# Mutations in an antibody Fv designed against MraZ

The target was the transcriptional regulator MraZ from *Caldicellulosiruptor saccharolyticus*.

Target (residues unprefixed): MLIGEYKHVVDNKGRVTLPSKFREELGEKFILTKGLDNCLFGYSLKEWAVLEEKLKKLPLTSKDARAFLRFFFAGACECEVDKQGRILIPQNLREYANLQKEVFIIGVMTRIEIWSEENWQREMADESLSVEKIAQKMEELGI

Starting Fv (heavy chain H:, light chain L:, each numbered sequentially): VH: EVQLVESGGGLVQPGGSLRLSCAASGYTSLVAVINWVRQAPGKGLEWMGWIKVFDGRTIYADSVKGRFTFSLDTSKSTAYLQMNSLRAEDTAVYYCAREVNQHVLRYWGQGTLVTVSS VL: DIQMTQSPSSLSASVGDRVTITCKASQNINSMLAWYQQKPGKAPKALIYSADTLASGVPYRFSGSGSGTDFTLTISSLQPEDFATYYCQQSYRKPLTFGQGTKVEIK

This is the structural model for those sequences.
């Protein structure tokens, strides 16, 4: 299970060190792709296989499903963790998530997320994520 | 461990056709990109193009565009190279290779030899 | 197309020697360069990517450097298993292109 929040720096080549706990859970290789809120999602190969099976069931006759699959897969890539525990983030993904220097790497159960500092701060200030609204949504889900 | 095995090479006459297979062991993710690279006897490496597993999109090098076609059978974890209108200069060892870190050819098969001669 | 030019085309060296191979791109490729080793009758093996990042399982005697158009592969102390042909490859844009190769032979 991936949990926690870590602040790291992307270097001039677009490399970032992964937290050691995340390296252990993700493995030597994993999948990096676009996230839904101008962040990046990272999945272990095992978790990615589970996700792919679910996504294969989407109706290709749906324009929305096709648009989502193009969005999600067009920039997706396999990444290898180097000897220093770093990964190379492709330029198209750095541009999508506005990754420049300081980034937040967070664990969200089955995936990691990589956020620019600016976008992470904006996400944390989002009114829809207030404790009151989160509690309301948890009650609706029976938690 | 990713392992790739090419097969289907052999002797063929000029103008003939041949289909090569690239079988992958284990799980092949939809994000995989399979490249084809050839090497003429005593020569260097020539990139021929790639196919994306997700949607089957292809890019071909100019030297093979129009004569060669990449395809996939995802149920068999196999990529195919269909070669048509073969010429003597197509004589080479043909490799399939899987990308990691975008455009880096990390995993290679052992290669299969194609000889085009009359 | 981006042309990749290696120097030298071949060299002879003894076990223990420092070997340097250069690769020049016809245009700026940033640091998007990989190095491969190929032994006779075998498929190429990735050694280095991103100009200086060692691939998993590659001995530390191999190192890479450079950016822009000029790149170098160095073997700090040549071993018997290092006698092979070495190729650079730009990973910056399609078509992907290789250098012509550098054959390293035992003296």
């Amino acid at each position: 299970m991936l949990i926690g929040e870590y602040k790291h720096v992307v270097d001039n080549k677009g490399r970032v060190t992964l937290p050691s706990k995340f390296r252990e859970e993700l493995g030597e290789k994993f999948i990096l792709t676009k996230g839904l809120d101008n962040c990046l999602f990272g999945y272990s190969l095992k978790e990615w296989a589970v996700l792919e099976e679910k996504l294969k069931k989407l109706p290709l006759t749906s324009k929305d499903a096709r648009a989502f699959l193009r969005f999600f897969f067009a920039g997706a890539c396999e990444c290898e963790v180097d000897k220093q525990g770093r990964i190379l983030i492709p330029q198209n993904l750095r541009e999508y998530a506005n990754l420049q220097k300081e980034v937040f790497i967070i664990g969200v159960m089955t995936r990691i997320e990589i956020w620019s500092e600016e976008n992470w701060q904006r996400e944390m200030a989002d009114e829809s994520l207030s404790v009151e609204k989160i509690a309301q949504k948890m009650e609706e889900l029976g938690i | 461990e990713v392992q790739l095995v090419e097969s289907g090479g052999g002797l063929v006459q000029p103008g003939g056709s041949l289909r090569l297979s690239c079988a992958a062991s284990g799980y092949t993710s939809l994000v995989a990109v399979i490249n084809w690279v050839r090497q003429a006897p005593g020569k260097g490496l020539e990139w021929m193009g790639w196919i994306k597993v997700f949607d089957g999109r292809t890019i071909y090098a100019d030297s093979v565009k129009g004569r060669f076609t990449f395809s996939l059978d995802t149920s068999k974890s196999t990529a195919y190279l269909q070669m048509n209108s073969l010429r003597a200069e197509d004589t080479a060892v043909y490799y399939c290779a899987r990308e990691v870190n975008q455009h880096v050819l990390r995993y290679w098969g052992q290669g299969t030899l194609v000889t085009v001669s009359s | 197309d981006i042309q990749m030019t290696q120097s030298p085309s071949s060299l002879s060296a003894s076990v223990g020697d420092r070997v340097t191979i250069t690769c020049k791109a016809s245009q700026n490729i940033n640091s998007m360069l990989a190095w491969y080793q190929q032994k006779p009758g075998k498929a190429p093996k990735a050694l280095i990517y991103s100009a200086d990042t060692l691939a998993s399982g590659v001995p530390y005697r191999f190192s890479g450097s450079g950016s822009g158009t000029d790149f170098t592969l160095t073997i700090s102390s040549l071993q018997p298993e290092d006698f092979a042909t070495y190729y650079c490859q730009q990973s910056y844009r399609k078509p992907l292109t290789f250098g012509q190769g550098t054959k390293v032979e035992i003296k």

All structures and effects on binding were computed, and none was measured.

## L:A55H

L:A55, in CDR-L2, only grazed K83. Replacing it with histidine gave a predicted gain, and the mutant became the parent, the design on which further mutations were made. The histidine lightly touched E80 and K83, H:Y107 moved its hydrogen bond from K29 to E80, and L:Y49 packed against L88, although H:R98 approached the like-charged K29. A larger, polar side chain probably suited the surroundings of the acidic E80.

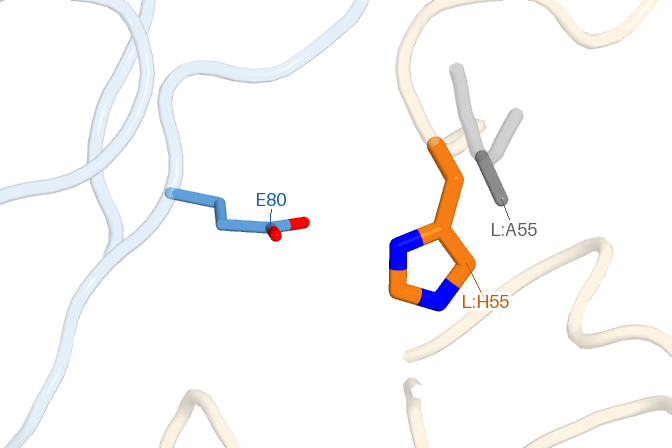
L:A55H beside E80, with the old side chain gray, the new one orange and the target blue. Each close-up shows one of several predicted models, with close polar atoms joined by dashes; the discussion ignores those that don't recur across predictions.

## H:V100L and H:R106G

In CDR-H3, H:V100 lay against E78, C79 and E80, while H:R106 formed a salt bridge with E80. The double mutation brought a predicted gain and was carried forward. Leucine packed against K29, E78 and E80, and glycine made no lasting contact. H:N101 gained a hydrogen bond to E80 and H:Y107 switched to E78, while L:L54 lost a backbone hydrogen bond with K83. Leucine's longer reach may have helped offset the missing salt bridge.

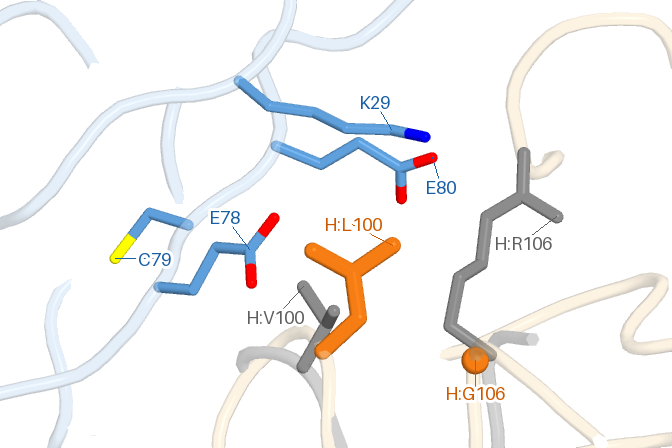
H:V100L and H:R106G with K29, E78, C79 and E80.

## H:L100V

H:L100, resting on K29, E78 and E80, was returned to valine while H:G106 stayed. A large predicted loss followed, and the parent was kept. The mutant could not be placed reliably on the target. Leucine therefore appeared important, at least without H:R106, perhaps because the shorter valine covered this patch poorly.

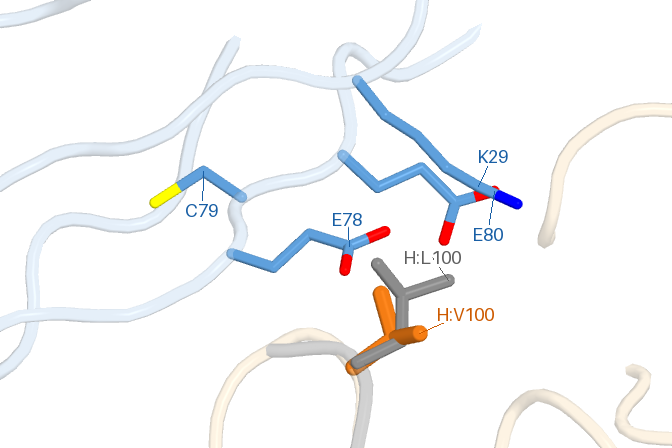
H:L100V with K29, E78, C79 and E80.

## L:S50G and L:P95R

L:S50 in CDR-L2 brushed K13 and L88, whereas L:P95 in CDR-L3 had no persistent target contact. This mutant showed a predicted gain and became the parent. Glycine only skimmed L88, and arginine found no stable partner. The contacts did not explain the gain, and neither mutation could be credited alone.

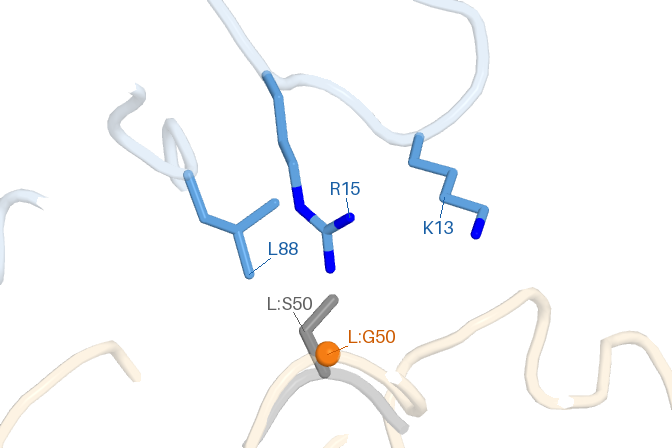
L:S50G with K13, R15 and L88.

## H:F54Y and H:E99K

H:F54 in CDR-H2 packed against the helical residues L69, R70 and F73, and H:E99 in CDR-H3 lightly touched E78. The pair was rejected after a large predicted loss. No dependable binding geometry emerged. A hydroxyl may have been costly on the largely nonpolar patch, or the charge reversal may have disturbed CDR-H3.

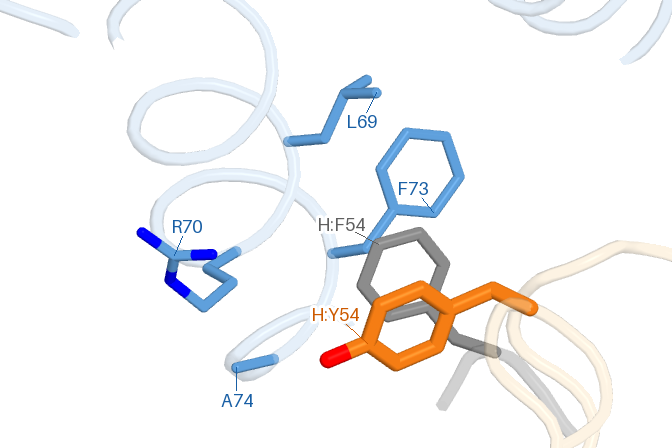
H:F54Y with L69, R70, F73 and A74.

## H:L100P

Proline replaced H:L100, which contacted K29, E78 and E80. The predicted loss was large, and leucine stayed. The Fv's placement was uncertain. Proline has little reach and restricts the backbone, so it might have disrupted both the packing and the neighboring backbone hydrogen bond between H:N101 and E78.

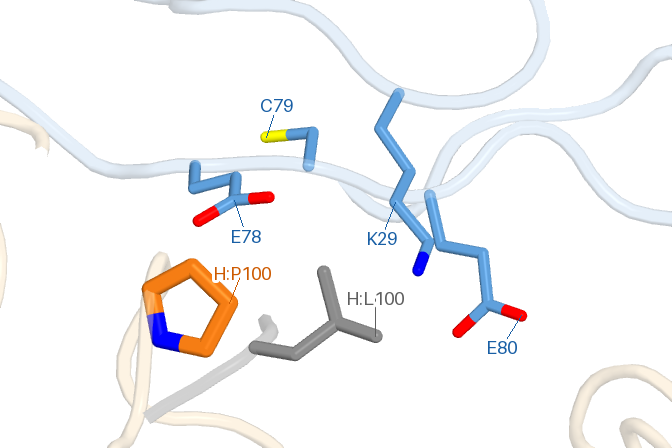
H:L100P laid onto the parent's pose, with K29, E78, C79 and E80.

## H:L100F and L:L54M

This mutant altered H:L100, on K29, E78 and E80, together with L:L54, a CDR-L2 residue grazing K83. It incurred a large predicted loss and was discarded. Phenylalanine packed against E78, C79 and E80 but no longer K29, and methionine just reached E80. H:N101 lost its hydrogen bonds to E80, while new ones joined H:N101 to the L88 backbone and L:N30 to Q91. The bulky ring plausibly shifted CDR-H3, although methionine may have contributed.

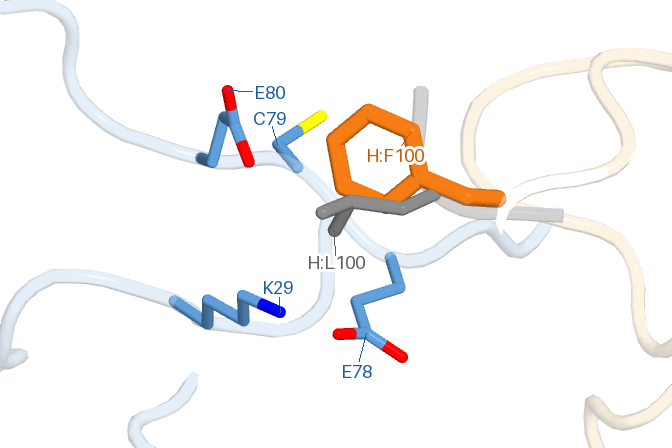
H:L100F with K29, E78, C79 and E80.

## H:F54P and L:G50R

H:F54 covered L69, R70 and F73, and L:G50 made marginal contact with L88. Mutating both produced a predicted loss, leaving the parent unchanged. The Fv docked differently, with proline disengaged and arginine hydrogen-bonding to N98, packing against Q100 and forming a salt bridge with E118. Removing the aromatic ring, crowding the glycine site, or both could have disfavored the original arrangement.

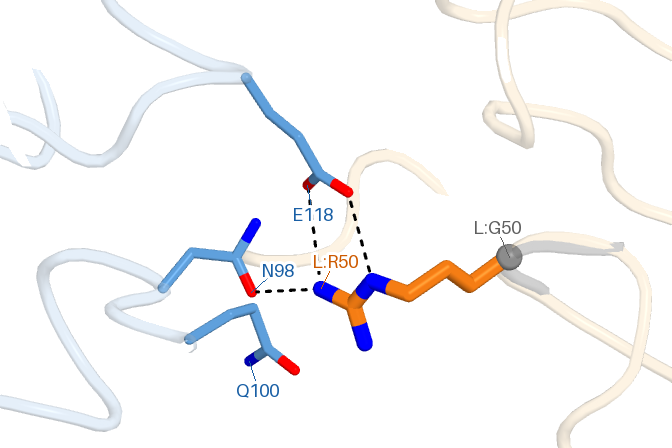
L:G50R with N98, Q100 and E118, the parent laid onto the new pose.

## L:H55A

L:H55, which in the current parent hydrogen-bonded to E80, was reverted to alanine. The result was a predicted loss, so histidine was retained. Alanine scarcely reached E80, which also lost a hydrogen bond from H:N101 and packing from L:Y49. Consistent with the earlier gain, histidine seemed to support a network spanning both chains.

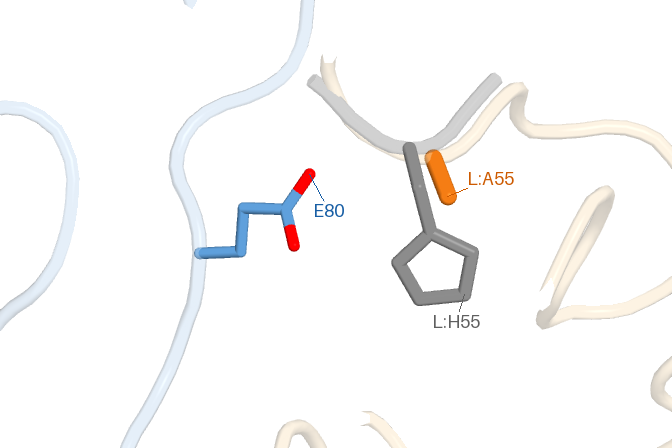
L:H55A beside E80.

## H:Q102F and L:Y49W

H:Q102 in CDR-H3 rested on P90 and hydrogen-bonded to N92, while the framework residue L:Y49 lay against E80. These mutations caused a large predicted loss and were dropped. Tryptophan hydrogen-bonded to E80 and packed against L88, but phenylalanine merely brushed P90. In CDR-H1, H:Y27 exchanged A49 and E52 for L45. The lost hydrogen bonds to N92 and E52 may have outweighed the new contacts, though neither mutation was tested alone.

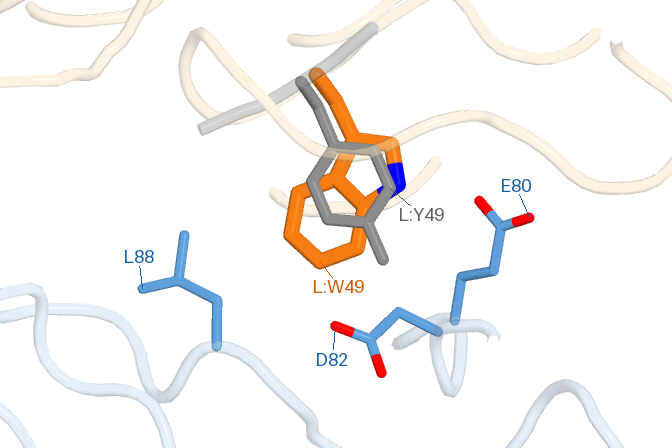
L:Y49W with E80, D82 and L88.

## H:S29E and H:L100N

H:S29 in CDR-H1 hydrogen-bonded to W48 and E52, and H:L100 spanned K29, E78 and E80. A predicted loss ruled out this mutant. The Fv adopted another orientation, in which neither new residue steadily engaged the target. Glutamate may have been repelled by E52, and the polar asparagine may have been a poor substitute for leucine's packing.

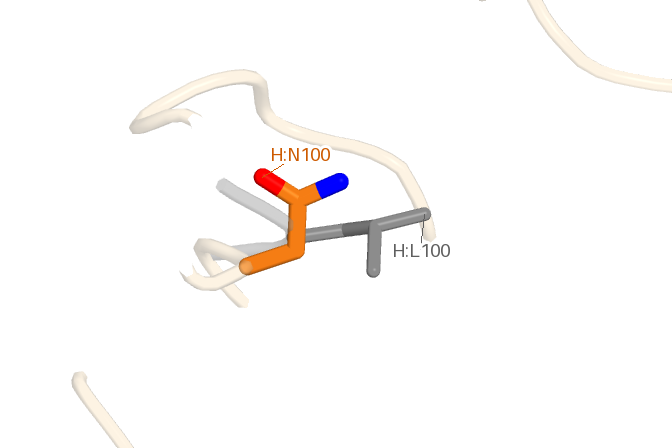
H:L100N, the parent laid onto the new pose, with no target residue near enough to draw.

## H:S29F and L:G50R

Large side chains replaced H:S29, the partner of W48 and E52, and L:G50, which skimmed L88. The parent was kept after a large predicted loss. The Fv was repositioned, with phenylalanine lacking a stable contact and arginine meeting Q100 and pairing with E118. Both mutants carrying L:G50R had moved, suggesting that arginine favored the shift, but each had also lost a heavy-chain contact residue.

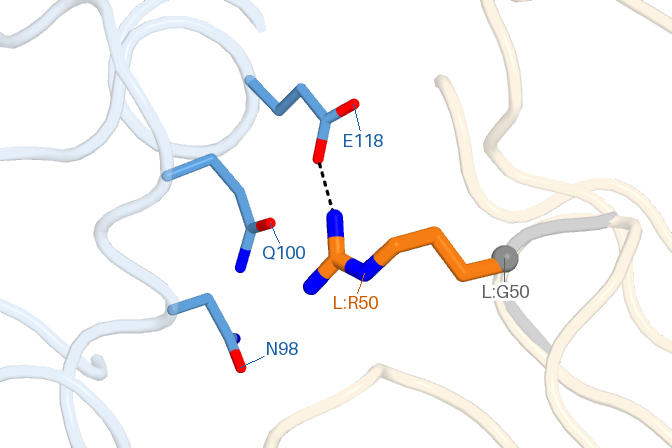
L:G50R with N98, Q100 and E118, the parent superposed on this mutant's pose.

## H:L100M

Methionine took the place of H:L100 against K29, E78 and E80. This gave a large predicted loss and was not adopted. No convincing complex was obtained. Since methionine is also nonpolar and similar in size, leucine's branched shape probably mattered.

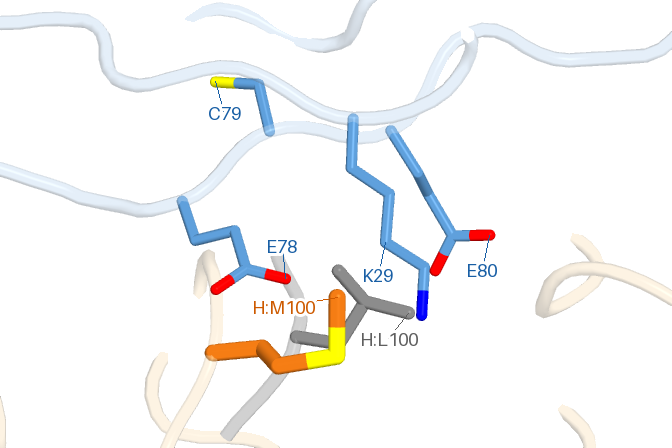
H:L100M with K29, E78, C79 and E80.

## L:T53E and L:S56K

In CDR-L2, L:T53 packed against D82, and the backbone of L:S56 hydrogen-bonded to E80. The charged pair led to a predicted loss and was set aside. Both contacts survived, and salt bridges formed from glutamate to R15 and R86 and from lysine to E28. However, the glutamate sat near the acidic D82, and H:N101 lost a hydrogen bond to E80. Repulsion and the cost of desolvating charges may have exceeded the benefit.

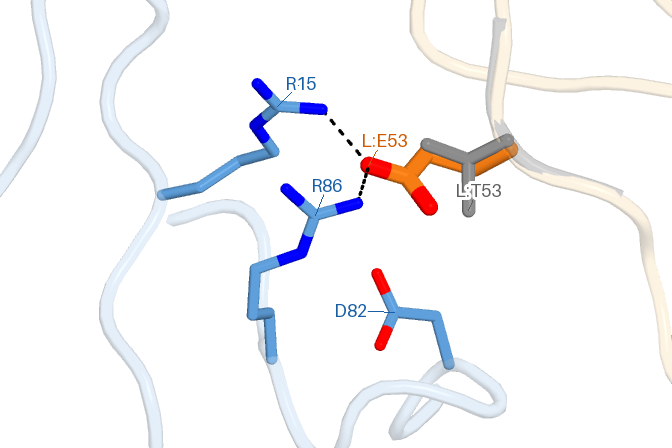
L:T53E with R15, D82 and R86.

## H:F54P

H:F54, lying on L69, R70 and F73, was changed to proline alone. The mutant registered a predicted loss and did not replace the parent. Proline kept only the F73 contact, H:Y27 slipped from A49 and E52 to L45, and H:N101 lost a hydrogen bond to E80. The phenyl ring appeared both to cover this patch and to steady more distant contacts.

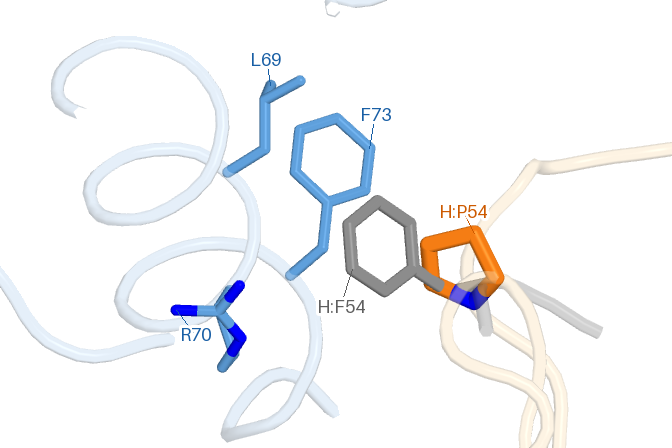
H:F54P with L69, R70 and F73.

## The final design and what MraZ favored

The best design combined H:V100L, H:R106G, L:S50G, L:A55H and L:P95R. It showed a large predicted gain over the start, with a confidently modelled interface.

Final Fv: VH: EVQLVESGGGLVQPGGSLRLSCAASGYTSLVAVINWVRQAPGKGLEWMGWIKVFDGRTIYADSVKGRFTFSLDTSKSTAYLQMNSLRAEDTAVYYCARELNQHVLGYWGQGTLVTVSS VL: DIQMTQSPSSLSASVGDRVTITCKASQNINSMLAWYQQKPGKAPKALIYGADTLHSGVPYRFSGSGSGTDFTLTISSLQPEDFATYYCQQSYRKRLTFGQGTKVEIK

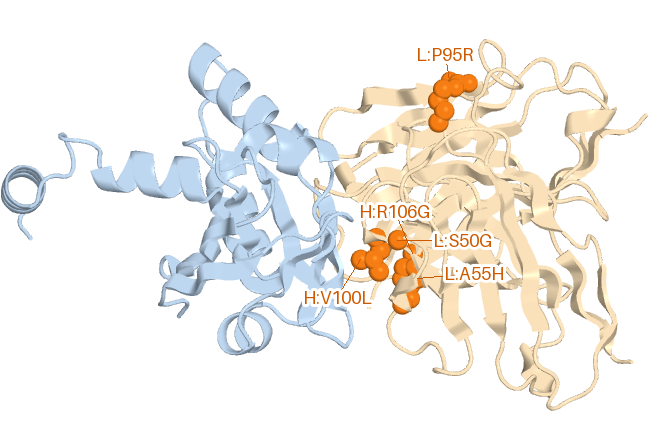
The final complex, with MraZ pale blue, the Fv pale orange and the mutated side chains as orange spheres.

The predictions favored a binder centered on the strand from E78 to E80. With glycine at H:106, leucine was preferred at H:100 over valine, proline and methionine. Around it lay polar partners for the two glutamates: H:R98, H:Y107 and the H:N101 backbone for E78, and H:N101, L:H55 and the L:S56 backbone for E80.

On the helices, the favored design kept the aromatic H:F54 against L69, R70 and F73, the small hydroxyl-bearing H:S29 at W48 and E52, and the amide of H:Q102 at N92. In the light chain, it had glycine at L:50 and the acidic L:D52 paired with K13 and R15.

The predictions disfavored proline at H:54 and alanine at L:55. On the weaker evidence of double mutants, they also argued against extra bulk at H:29, H:100, H:102, L:49 and L:50, and against added charges in CDR-L2, even where these formed new salt bridges.